The target is a MarR family winged helix-turn-helix transcriptional regulator from Actinomycetes.

Target sequence: MTPEQFAQLLALYEDDGLTQQELCDRVRIDQSTMAHTLNRMQRDGLIIRTTDPGDRRRSRYTLTERARQIQDDLTEGARAVNAQALRGIDEEEVRAFMRTLGRVIANLEPGQP

Starting minibinder sequence: MSERERLLFEAIMAKVAEKVERRAEESESEEEFRDFLRRVLRAAREFFENGDLSGLARIAAER

All structures and outcomes described here are computed predictions, and none has been measured in the laboratory.

## Candidate 1: L41D

The mutation L41D, in the binder's second helix, ranked far lower than the starting design, which remained the baseline. The leucine had rested against target L101 and I105, and with aspartate the binder could not be placed reliably. Burying a charge against these hydrocarbon side chains probably cost too much, since they cannot replace the water it must shed.

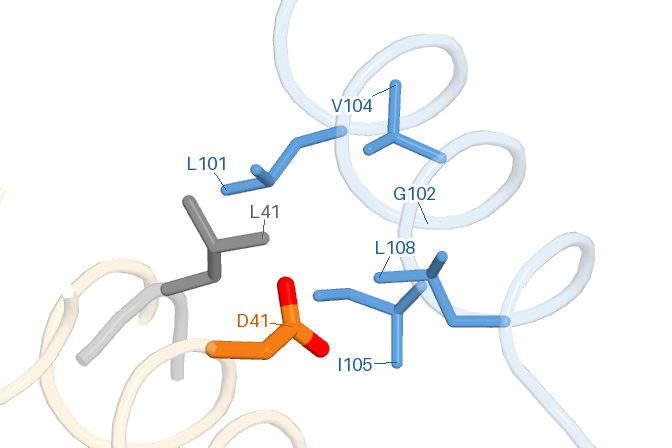
L41D is shown with the old side chain in gray, the new one in orange, and target residues including L101, I105 and L108 in blue. Here and below, any dashes link polar atoms that lie close in one sampled model; the text follows the consensus of the predictions, so the two can differ.

## Candidate 2: R63A

R63A, at the binder's C-terminus, left predicted affinity about the same and was not kept. Arginine had touched target D30, whereas alanine only grazed target R28. The terminal side chain apparently contributed little.

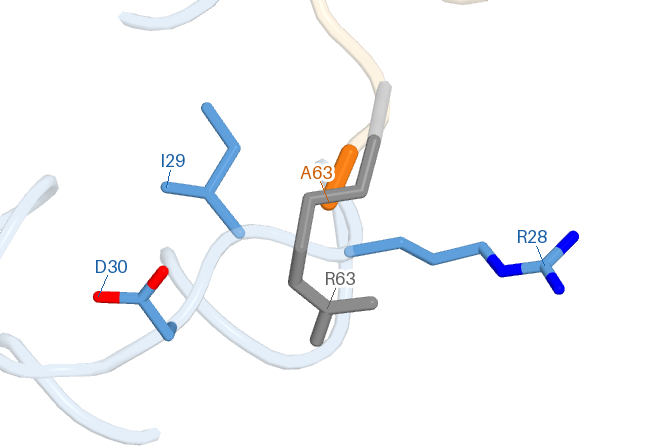
R63A is shown beside target R28, I29 and D30.

## Candidate 3: F47Q

F47Q, in helix 2, had a negative predicted effect and was discarded. Phenylalanine had lain against target V81 and N82. Glutamine hydrogen-bonded to N82 through both backbone and side chain but gave up V81. Elsewhere, binder E49 and N50 gained contacts, while binder M1 and F9 lost some of theirs. The new polar interactions seemingly could not repay the lost nonpolar packing.

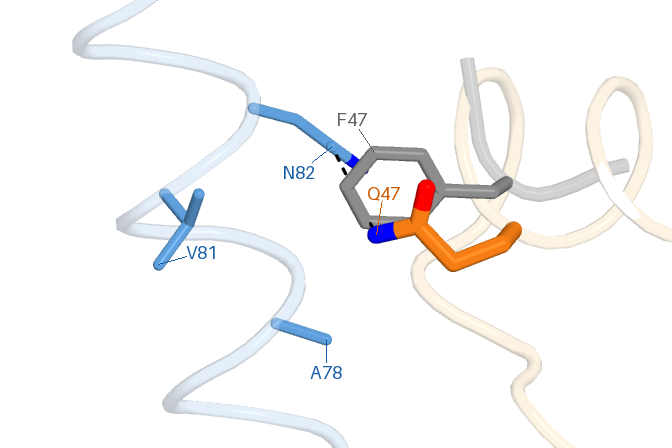
F47Q is shown with target A78, V81 and N82.

## Candidate 4: I12Y

With I12Y, in helix 1, predicted affinity was far lower, and the baseline stood. Isoleucine had fitted against target P3 and F6, but the tyrosine variant yielded no dependable model of the complex. A likely explanation is that the site could not accommodate a long, rigid ring with a polar tip.

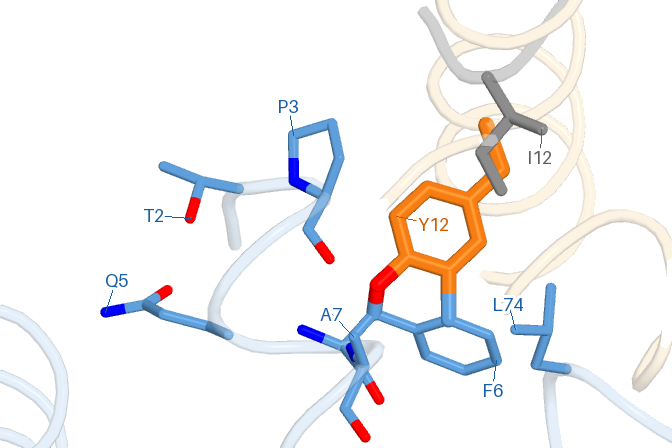
I12Y is shown among target residues including P3, F6 and L74.

## Candidate 5: R42L+G51S

R42L+G51S ranked higher and became the new baseline. In helix 2, leucine at position 42 preserved the arginine's contact with target I105 but lost its salt bridge to target E109. In the following loop, glycine had only brushed target A78, R79 and N82, whereas serine met R79 and hydrogen-bonded to N82. The backbone of binder F47 also gained a hydrogen bond to target N82, and binder R63 formed a salt bridge with target D30. The small hydroxyl side chain plausibly anchored the loop, although this comparison could not separate the two mutations.

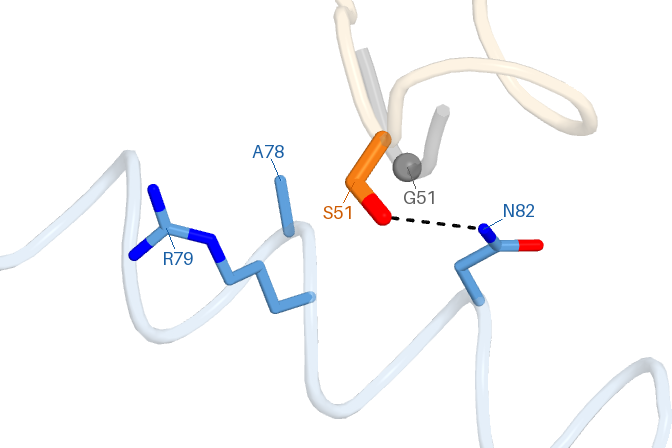
G51S is shown next to target A78, R79 and N82.

## Candidate 6: R45Q+A57E

The predicted effect of R45Q+A57E was negative, so neither mutation was retained. In helix 2, glutamine kept the arginine's contacts with target L101 and I105 but no longer reached M98. In helix 3, alanine had sat against target F6, while glutamate met target L10 instead. Binder L8 also lost target T2 and P3, and the salt bridge from binder K15 to target E4 disappeared. The shorter side chain at 45, the charge near a nonpolar surface at 57, or both could have been responsible.

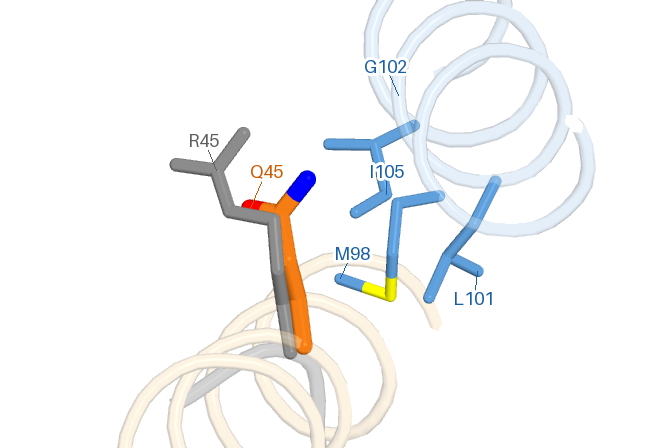
R45Q is shown with target M98, L101, G102 and I105.

## Candidate 7: R34F

R34F, in helix 2, ranked level with the baseline and was not adopted. Both side chains leaned on target L108, a reminder that the hydrocarbon stem of arginine can itself serve as a packing surface. Binder R38 lost its salt bridge to target E109, with no evident net cost.

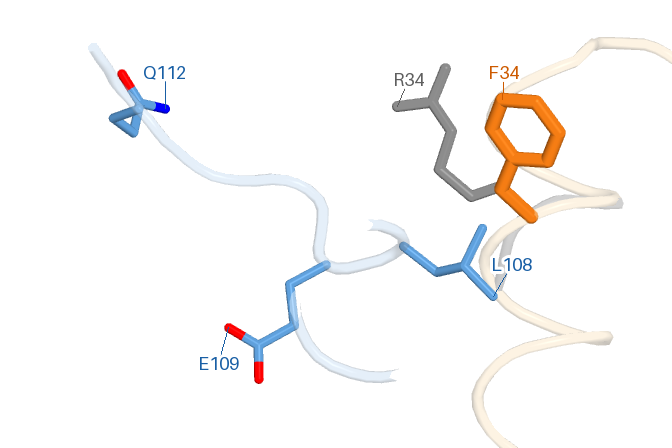
R34F is shown near target L108, E109 and Q112.

## Candidate 8: R34L+F47P

R34L+F47P, both in helix 2, had a strongly negative predicted effect and was rejected. In the baseline, binder R34 touched target L108, while binder F47 covered target V81 and N82 and made a backbone hydrogen bond to the latter. The variant had no trustworthy bound arrangement. Proline is the likelier cause, because it removes the aromatic ring and tends to disrupt helices, and because position 34 had tolerated a nonpolar replacement. Neither mutation was tried alone, however.

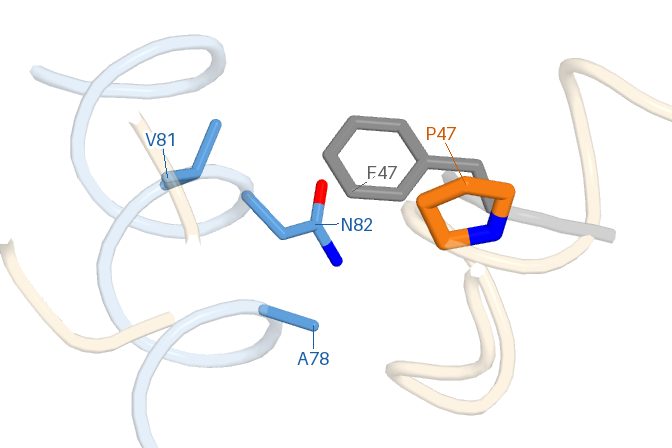
F47P is shown with target A78, V81 and N82, with the variant superimposed on the earlier design's pose.

## Candidate 9: L8E

Predicted affinity was lower with L8E, in helix 1, and leucine stayed. It had nestled among target M1, T2, P3, F6 and L74, of which glutamate retained only L74. Binder A11 also lost target P3, binder K15 lost its salt bridge to target E4, and binder F48 lost target L86. A carboxylate appeared poorly suited to holding this largely nonpolar patch at the target's N-terminus.

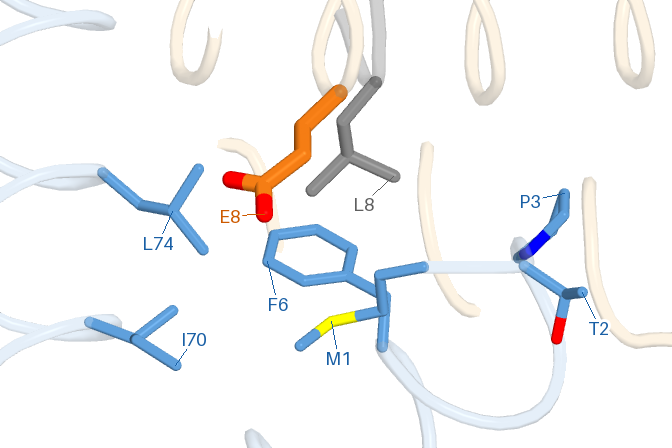
L8E is shown among target residues including M1, T2, P3, F6 and L74.

## Candidate 10: R38N+R58Y

R38N+R58Y made no appreciable difference to predicted affinity, and the baseline was unchanged. In helix 2, asparagine still touched target L108 but lost the arginine's salt bridge to target E109. In helix 3, R58 had only skimmed the target, whereas tyrosine lay across target A7, A11, R26 and V27 and hydrogen-bonded to the backbone of that A11. Binder F9 also gained target F6. Gains and losses may have cancelled, or neither mutation may have mattered much.

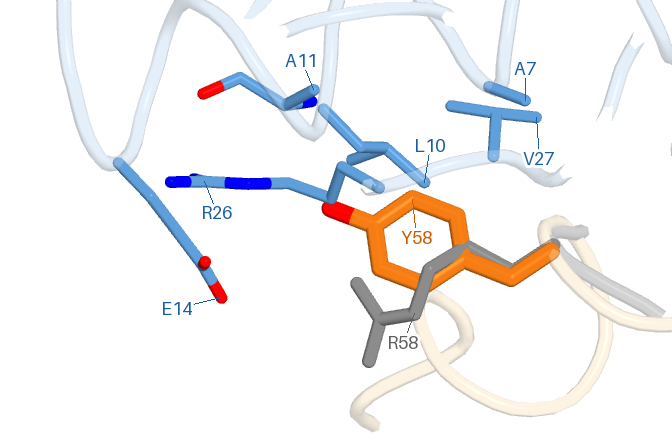
R58Y is shown with target residues including A7, A11, R26 and V27.

## Candidate 11: S54N

The predicted effect of S54N, in helix 3, was neutral, and it was not carried forward. Serine had made only glancing contact with target L10 and E14. Asparagine reached L10 and hydrogen-bonded to E14. An exposed hydrogen bond often merely replaces one with water, which may explain the lack of benefit.

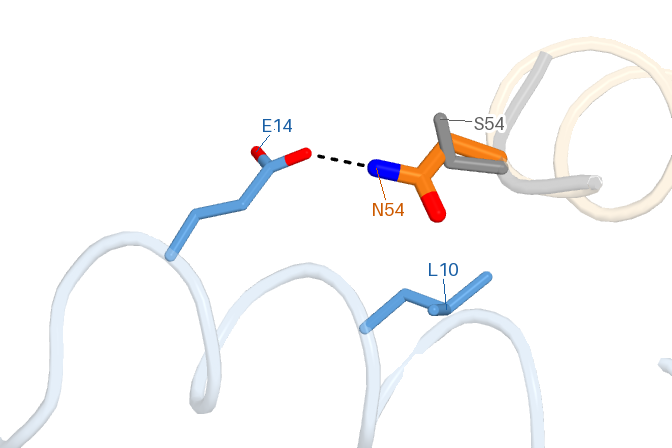
S54N is shown beside target L10 and E14.

## Candidate 12: L8F

L8F ranked about the same as the baseline, which kept its leucine. The ring maintained contact with target M1, T2, F6 and L74 but not P3. Meanwhile, binder I12 lost target F6, and binder M1 lost target G77. Taken with L8E, this suggested that nonpolar character mattered more than exact shape at this helix 1 position.

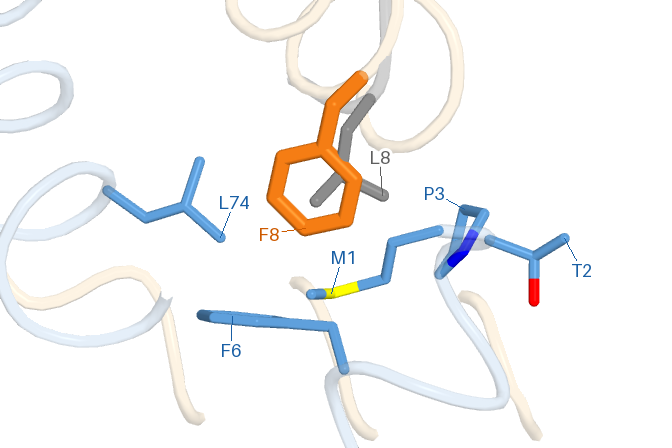
L8F is shown with target M1, T2, P3, F6 and L74.

## Candidate 13: F9L+R39L

F9L+R39L lowered predicted affinity and was set aside. In helix 1, phenylalanine had spanned target L74, G77, A78 and V81, while leucine scarcely reached V81. Binder L8 and K15 also lost contacts near the target's N-terminus. In helix 2, R39L removed a positive charge close to target R28, but the leucine found no lasting partner. Since relieving repulsion would ordinarily help, loss of the ring was the more plausible cause, though the pairing left this unproven.

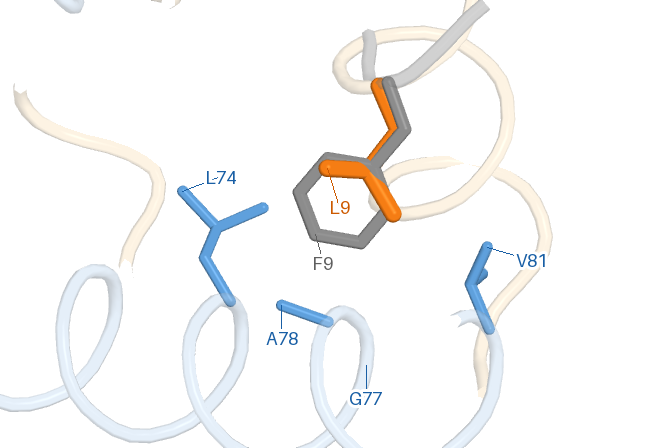
F9L is shown against target L74, G77, A78 and V81.

## Candidate 14: M13F

M13F, in helix 1, had a positive predicted effect and joined R42L+G51S in the baseline. Methionine had made no consistent contact with the target, but phenylalanine reached target V81. Helix 3 also gained contacts, with binder L53, A57 and R58 meeting target F6, A7 and V27, respectively. The rigid ring probably extended the hydrophobic cluster around target V81 and may have adjusted how the helices were seated.

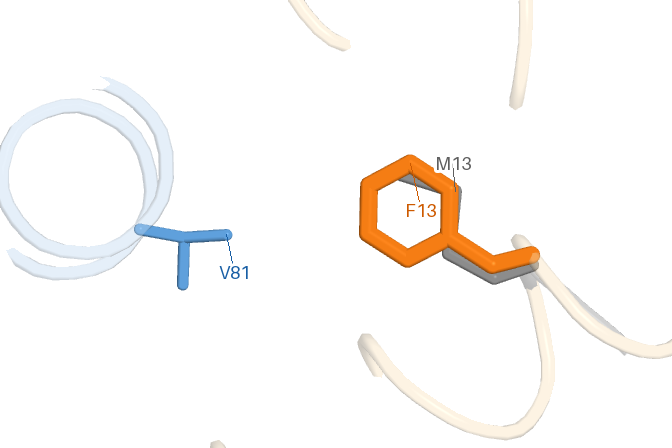
M13F is shown beside target V81.

## Candidate 15: A11E

With A11E, in helix 1, predicted affinity was essentially unchanged, so alanine stayed. Both residues touched target P3. Binder K15 lost its own contact with that proline, while binder S54 gained target L10. In contrast to position 8, this position tolerated glutamate, perhaps because the charge could point into solvent.

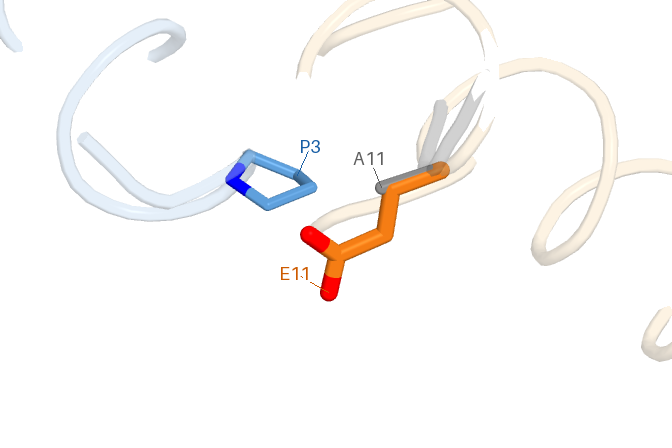
A11E is shown next to target P3.

## Candidate 16: R58K

R58K, in helix 3, ranked alongside the baseline and was not kept. Arginine had rested on target V27, whereas lysine only brushed target R26. Binder L53 lost target F6, and binder R63 lost its salt bridge to target D30. As with the earlier tyrosine, the identity of residue 58 seemed to matter little.

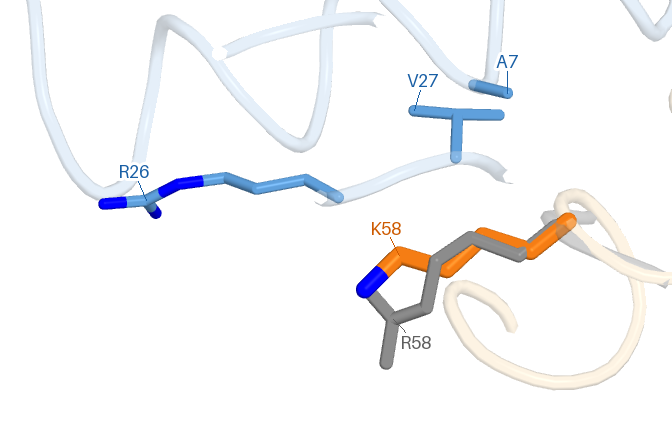
R58K is shown with target A7, R26 and V27.

## Candidate 17: L53F

Predicted affinity was higher with L53F, in helix 3, and the mutation entered the baseline. Leucine had touched target F6 and A78, and phenylalanine kept both while extending to target V81. The larger side chain probably filled the space between these target helices more completely. Binder E5, L8 and F9 all lost contact with target L74, suggesting that those contacts were dispensable in this arrangement.

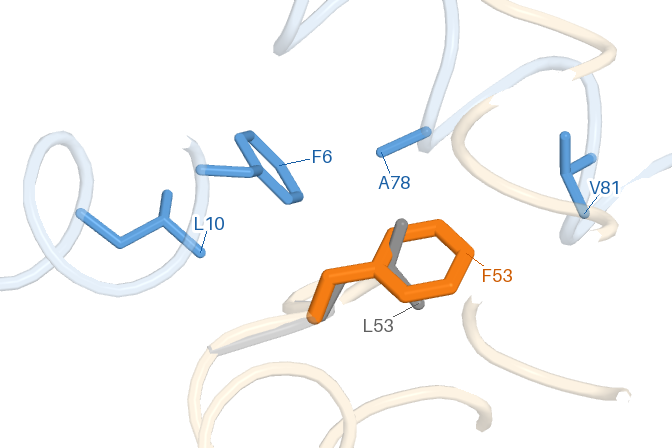
L53F is shown among target F6, L10, A78 and V81.

## Candidate 18: S51G

S51G, which restored the original loop residue, ranked lower, so serine was retained. Serine had lain against target A78 and R79 and hydrogen-bonded to target N82, while glycine hardly engaged any of them. The backbone hydrogen bond from binder F48 to target N82 also vanished, and renewed contacts between helix 1 and target L74 did not compensate. This reversion isolated a benefit from serine, probably through securing the loop at N82. The separate contribution of R42L remained unknown.

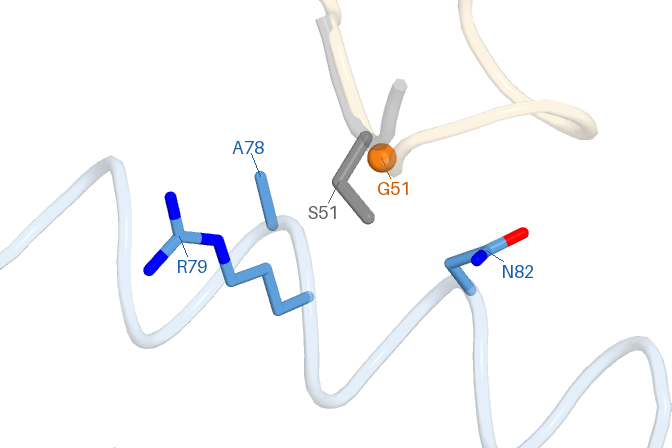
S51G is shown beside target A78, R79 and N82.

## The resulting design

The best design was candidate 17, which carried M13F+R42L+G51S+L53F. It ranked far higher than the starting design, and its interface was predicted with confidence.

Final sequence: MSERERLLFEAIFAKVAEKVERRAEESESEEEFRDFLRRVLLAAREFFENSDFSGLARIAAER

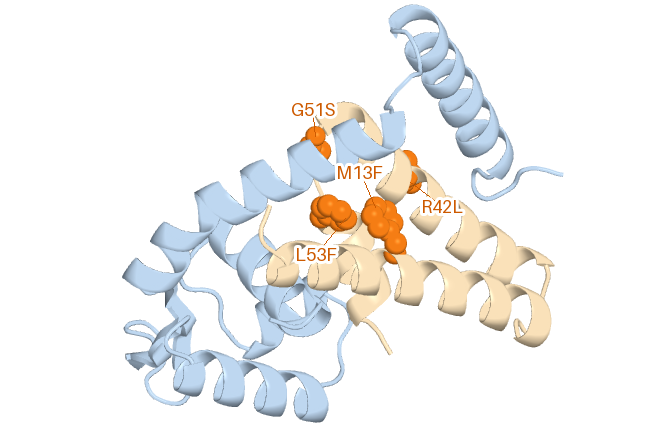
The whole final complex is shown with the target in pale blue, the binder in pale orange, and the side chains of M13F+R42L+G51S+L53F as orange spheres.

## What this target wants from a binder

The predictions favored an aromatic cluster over target F6, G77, A78 and V81, supplied by binder F9, F13, F47 and F53. Single mutations supported phenylalanine at 13, 47 and 53, while the evidence at 9 came from a pair. Beside this cluster, serine was preferred to glycine at binder position 51, where it could hydrogen-bond to target N82.

Nonpolar side chains were also favored on either side. Near target P3 and F6, binder position 8 accepted leucine or phenylalanine, while position 12 strongly preferred isoleucine to tyrosine. Against target L101 and I105, binder position 41 strongly preferred leucine to aspartate. Binder L42, R45 and F48 extended that contact surface, although their individual roles were not tested.

The changes to avoid, according to the predictions, were acidic residues at binder positions 8 and 41, tyrosine at 12, and glutamine or probably proline at 47. R45Q+A57E was also disfavored as a pair. Binder positions 11, 34, 38, 54, 58 and 63 tolerated the replacements tried, and extra hydrogen bonds from 54 or 58 came with no net gain. Higher predicted affinity went with fuller packing around target V81 and a small polar anchor at the neighboring N82.